The target was a bacterial (2Fe-2S)-binding protein.

Target sequence: MSKDENSWFKVCHQEEIPGDKVKKFSLDKVEILVAKSKKGFVAFPTMCPHMAEPLNESGLISDGLLTCSKHLWQWELSTGESKGVAEVDLLTYSTKIVDEYIWVYMDNELKYEYEEEEDDDFEW

Starting minibinder sequence: SKRRARRIEILFNSAVKAVRERDKKELIELWIQIVKIKFGVKERKIARKIAKIYARLLVDYLASQ

All structures and binding changes described here were predicted by computation, not observed in experiments.

## Design 1: E26->R and L27->N

In the binder's second helix, E26 hydrogen-bonded to and rested against target H71, while L27 touched target F122 and W124. Predicted binding after E26->R and L27->N was far weaker, so the starting binder remained the reference, the best design so far. The variant could not be placed reliably on the target. Reversing a charge beside the histidine or putting a polar group against aromatic rings could each have been costly.

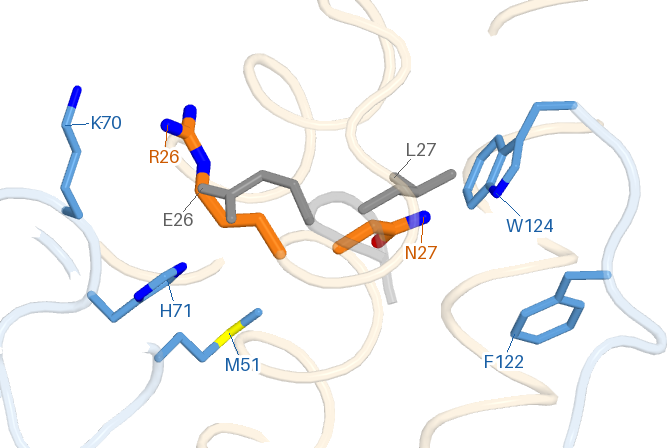
E26->R and L27->N, with old side chains in gray, new ones in orange, and target M51, K70, H71, F122 and W124 in blue. The close-ups each come from a single predicted structure, whose polar contacts are dashed; the text follows the consensus of the predictions, so the two can differ.

## Design 2: D23->E and R56->Y

Binder loop residue D23 only grazed target W124, and R56 in the third helix hydrogen-bonded to the backbone of target E123. Carrying D23->E and R56->Y, the binder roughly matched the reference in predicted binding, and neither replacement was kept. E23 stayed peripheral, while Y56 preserved the backbone bond and leaned on target F122. Losses elsewhere, including binder K24's bond to the F122 backbone, may have offset that aromatic contact.

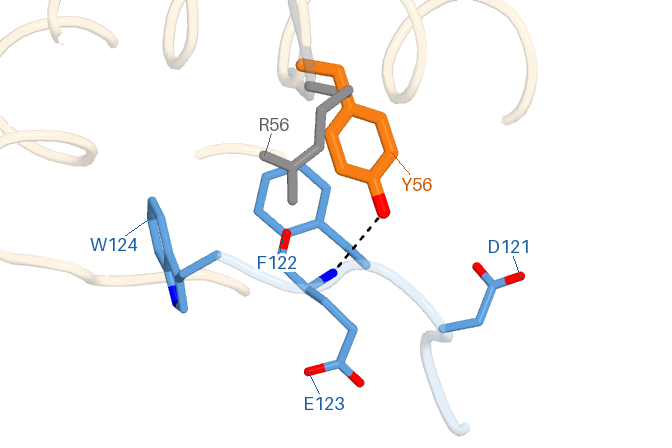
R56->Y beside target D121, F122, E123 and W124.

## Design 3: R44->Y

R44, in the binder's third helix, lay against target E117 and formed a salt bridge with it. For R44->Y, computed binding was lower, and arginine stayed. The new contacts were uncertain, but a neutral tyrosine cannot pair charges with glutamate, which probably contributed.

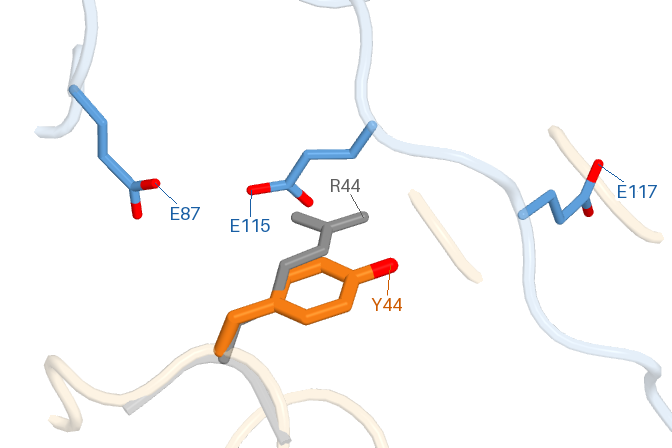
R44->Y with target E87, E115 and E117.

## Design 4: Q33->K

The binder's Q33 reached from the second helix to hydrogen-bond with W73 on a target strand. With Q33->K, the binder was predicted to hold the target less firmly, and the replacement was dropped. No dependable arrangement emerged. Glutamine both donates and accepts hydrogen bonds, whereas lysine only donates and brings a charge that may have suited this site poorly.

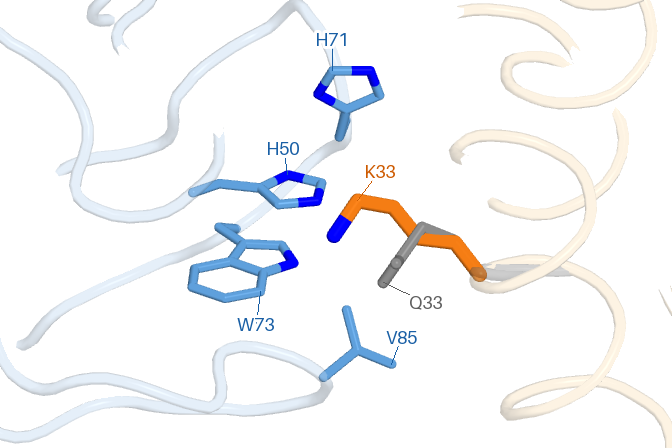
Q33->K, laid onto the earlier design's pose, with target H50, H71, W73 and V85.

## Design 5: E26->Q and R44->K

Two conservative replacements altered binder E26, the hydrogen-bond partner of target H71, and binder R44, the salt-bridge partner of target E117. Modelled binding after E26->Q and R44->K was weaker, leaving the reference unchanged. The complex was too uncertain to interpret. Glutamate's charge, arginine's reach or both may have mattered.

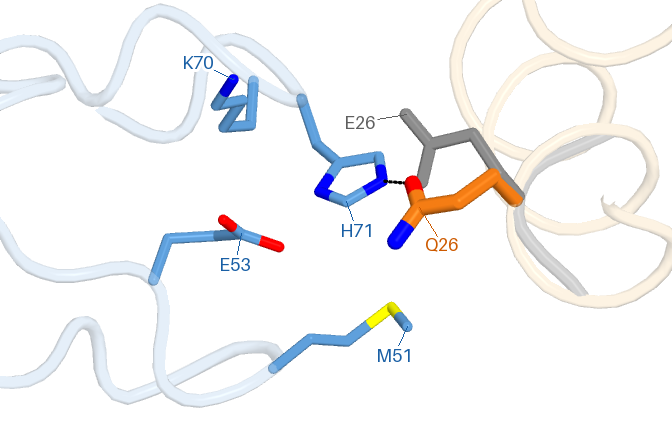
E26->Q with target M51, E53, K70 and H71.

## Design 6: R22->K

R22, in a binder loop, rested against target W124. The variant carrying R22->K performed about as well as the reference in predicted binding and was not adopted. Lysine still touched W124, suggesting that either long side chain could lie against the ring.

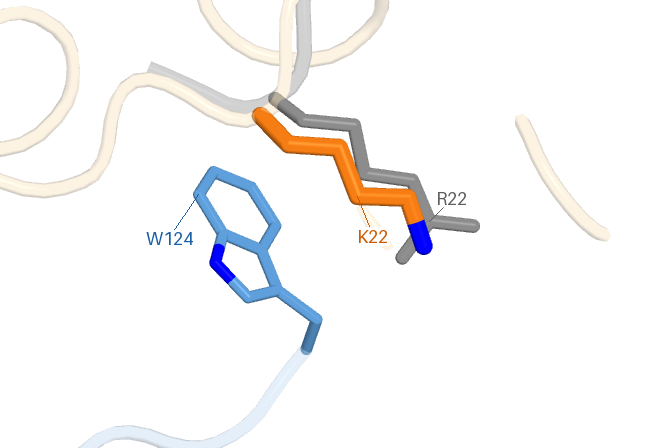
R22->K next to target W124.

## Design 7: E29->S

E29 in the binder's second helix hydrogen-bonded to target H50 and nestled against H50 and M51, while sitting near the like charge of target E117. For E29->S, predicted binding was lower, so glutamate was retained. Although the new geometry was unresolved, serine was probably too short to keep those contacts, a loss outweighing any relief from repulsion.

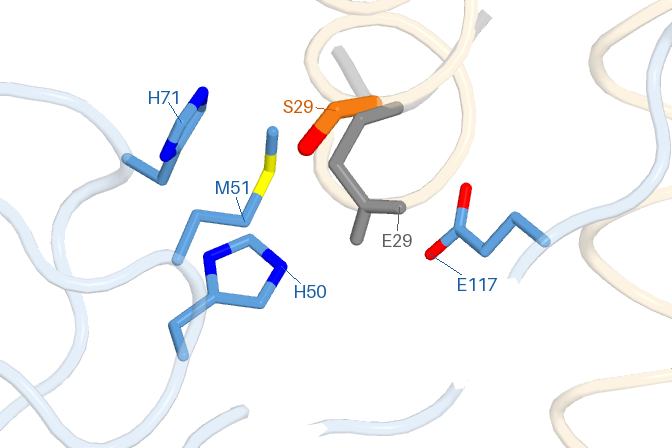
E29->S among target H50, M51, H71 and E117.

## Design 8: L11->R

L11, in the binder's first helix, sat against target H71 and L72. With L11->R, the binder was expected to grip the target less firmly, and leucine stayed. The prediction offered no trustworthy contacts. A long, charged side chain plausibly fitted badly where a compact, nonpolar one had been.

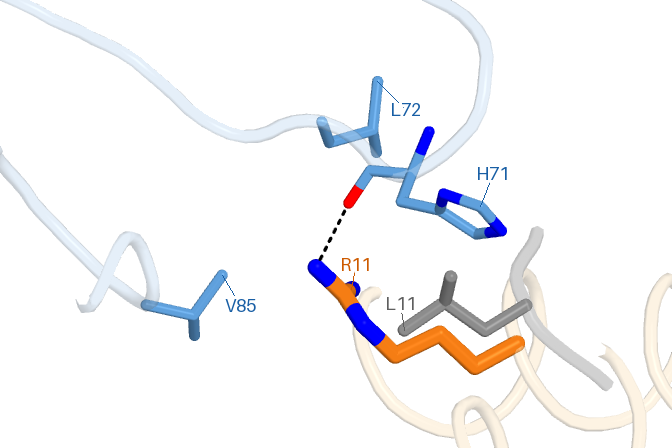
L11->R with target H71, L72 and V85.

## Design 9: R22->M and K36->Q

Binder R22 touched target W124, and K36 in the second helix formed a salt bridge with target E87. Computed binding after R22->M and K36->Q was weaker, and both were discarded. The binder's position was left in doubt. Losing the charge pair was a plausible cause, although neither replacement was tested alone.

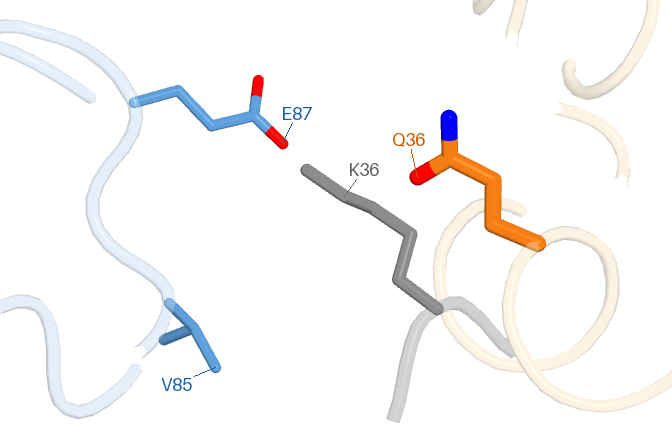
K36->Q near target V85 and E87.

## Design 10: S14->K

S14, in the binder's first helix, had no lasting contact with the target. The binder carrying S14->K outperformed the reference in predicted binding and took its place. K14 hydrogen-bonded to the backbone of target S69, although binder K24 lost its bond to the backbone of target F122. Lysine's length likely let it reach a loop that serine could not.

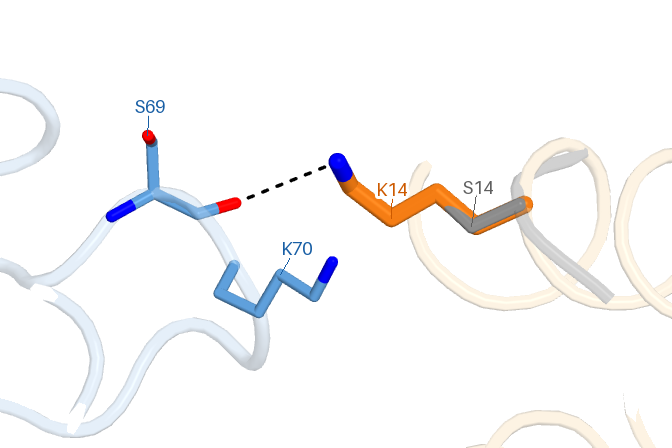
S14->K beside target S69 and K70.

## Design 11: I37->R

I37, in the binder's second helix, made a nonpolar contact with target V85. For I37->R, predicted binding was far higher, and this design, which also carried K14, became the reference. R37 kept the V85 contact and added a hydrogen bond to the backbone of target L72. Arginine's hydrocarbon stem apparently stood in for isoleucine while its tip reached the strand. Elsewhere, binder K24 and I28 shifted from target D119 to D120, and I28 left target F122.

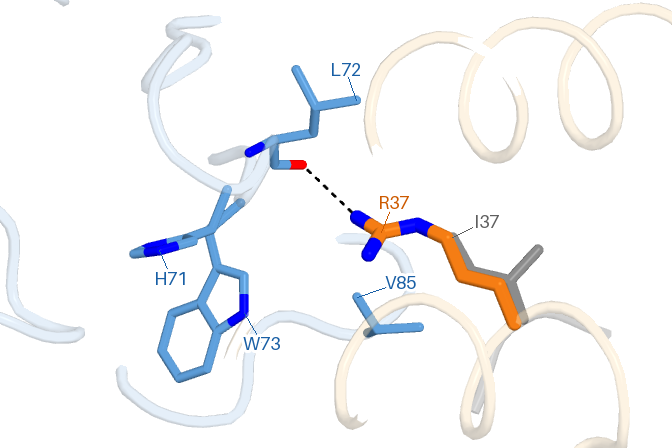
I37->R with target H71, L72, W73 and V85.

## Design 12: L27->A

Binder L27 lay against the rings of target F122 and W124. With L27->A, the binder was predicted to hold the target about as firmly, and the reference stood. Alanine made no persistent contact, while binder K24 traded target D120 for backbone bonds to D119 and F122. The target's tail seemed able to adjust. Leucine's bulk thus looked dispensable, hinting that the first design had suffered from R26 or from asparagine's polarity.

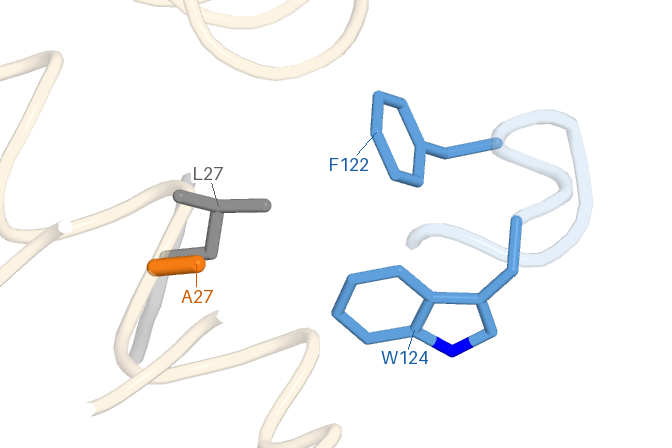
L27->A beside target F122 and W124.

## Design 13: R22->A

The binder's loop residue R22 still leaned on target W124. Modelled binding after R22->A was essentially the same, and the replacement was not kept. Even alanine touched W124, so a long, charged side chain appeared unnecessary. Binder K24 and I28 also moved from target D120 to F122, and binder K52 gained a salt bridge with target D121.

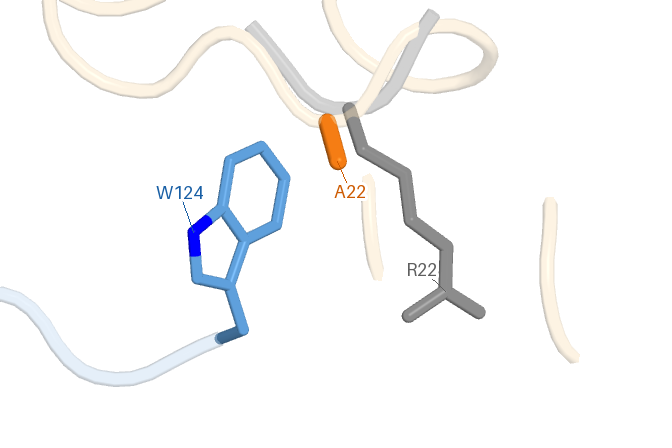
R22->A next to target W124.

## Design 14: R7->M and K49->E

R7 in the binder's first helix touched target L72, whereas K49 in the third helix had no consistent target partner. Carrying R7->M and K49->E, the binder surpassed the reference in computed binding, and both replacements went forward. M7 still touched L72 and E49 still lacked a partner, so the contacts did not explain the gain. Methionine may have suited the nonpolar leucine better, but neither replacement could be credited alone.

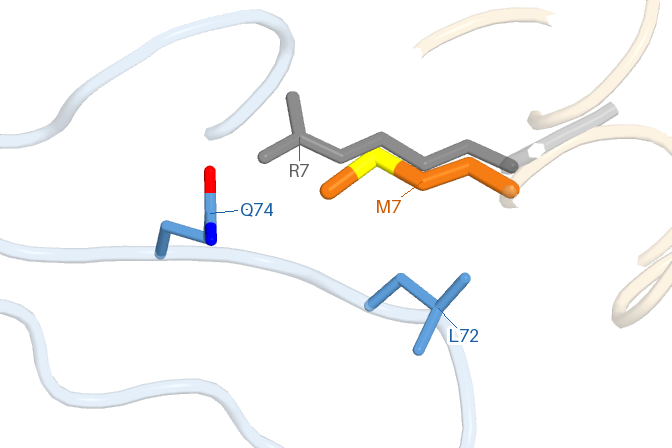
R7->M with target L72 and Q74.

## Design 15: R56->K

In the new reference, binder R56 lay against target F122 and hydrogen-bonded to the backbone of target E123. For R56->K, predicted binding was roughly steady, and arginine remained. Lysine kept the F122 contact without the backbone bond. Binder V59 lost touch with F122, but binder I28 regained it and binder K52 paired with target D121, perhaps balancing the losses.

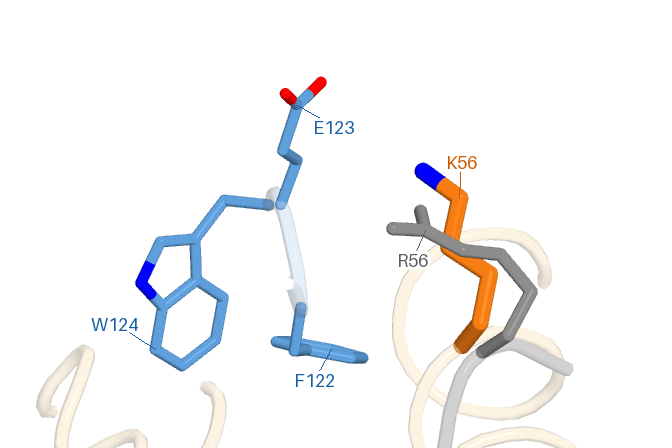
R56->K beside target F122, E123 and W124.

## Design 16: L11->R and R22->M

Binder L11 contacted target H71 and L72, and binder R22 contacted target W124. With L11->R and R22->M, the binder was predicted to hold the target far less firmly, and the pair was rejected. No reliable binding geometry was found. R11 was the likelier cause, since it had lowered predicted binding alone, while position 22 had tolerated lysine and alanine. However, both designs containing M22 had fared worse, so a contribution from methionine remained possible.

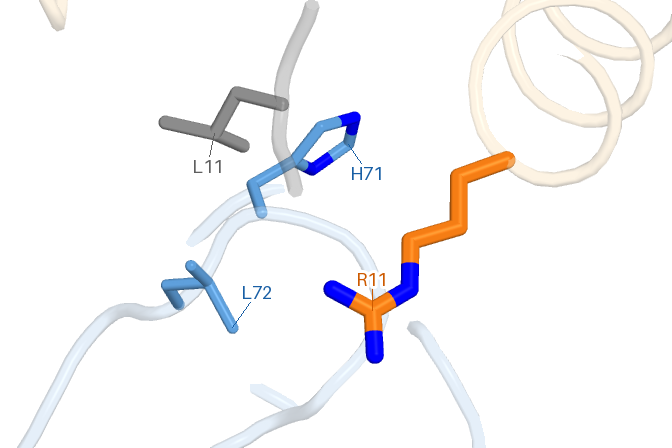
L11->R, laid onto the earlier design's pose, with target H71 and L72.

## The final design and what the predictions favored

Design 14 was the best overall, carrying R7->M, S14->K, I37->R and K49->E. Its predicted binding was far stronger than the starting binder's, and its interface was modelled with confidence.

Final sequence: SKRRARMIEILFNKAVKAVRERDKKELIELWIQIVKRKFGVKERKIAREIAKIYARLLVDYLASQ

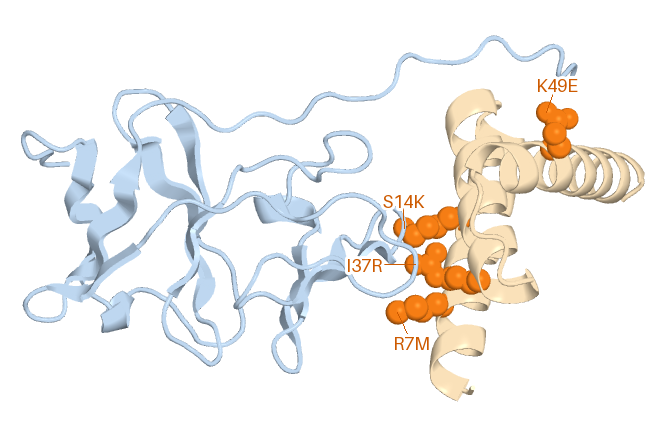
The whole final complex, with the target in pale blue, the binder in pale orange and the side chains that differ from the start as orange spheres.

The predictions favored long hydrogen-bond donors that reached the target's backbone: lysine at binder position 14 for target S69, and especially arginine at 37 for target L72, with its contact to V85 preserved. Nearby, they favored leucine at binder position 11 against target H71 and L72. Methionine at 7 was favored only as part of a pair with glutamate at 49.

The binder's polar contacts worth preserving were E29 with target H50 and Q33 with target W73. Binder E26 with target H71 and binder K36 with target E87 probably belonged among them, though both were changed only in pairs. Arginine was also preferred to tyrosine at binder position 44, although its salt bridge was absent from the final interface.

Binder positions 22, 27 and 56, facing the target's aromatic tail, accepted several replacements without a predicted gain. The predictions argued against introducing a positive charge at 11 or 33, against shortening the side chain at 29 and, more tentatively, against removing the charges at 26 and 36.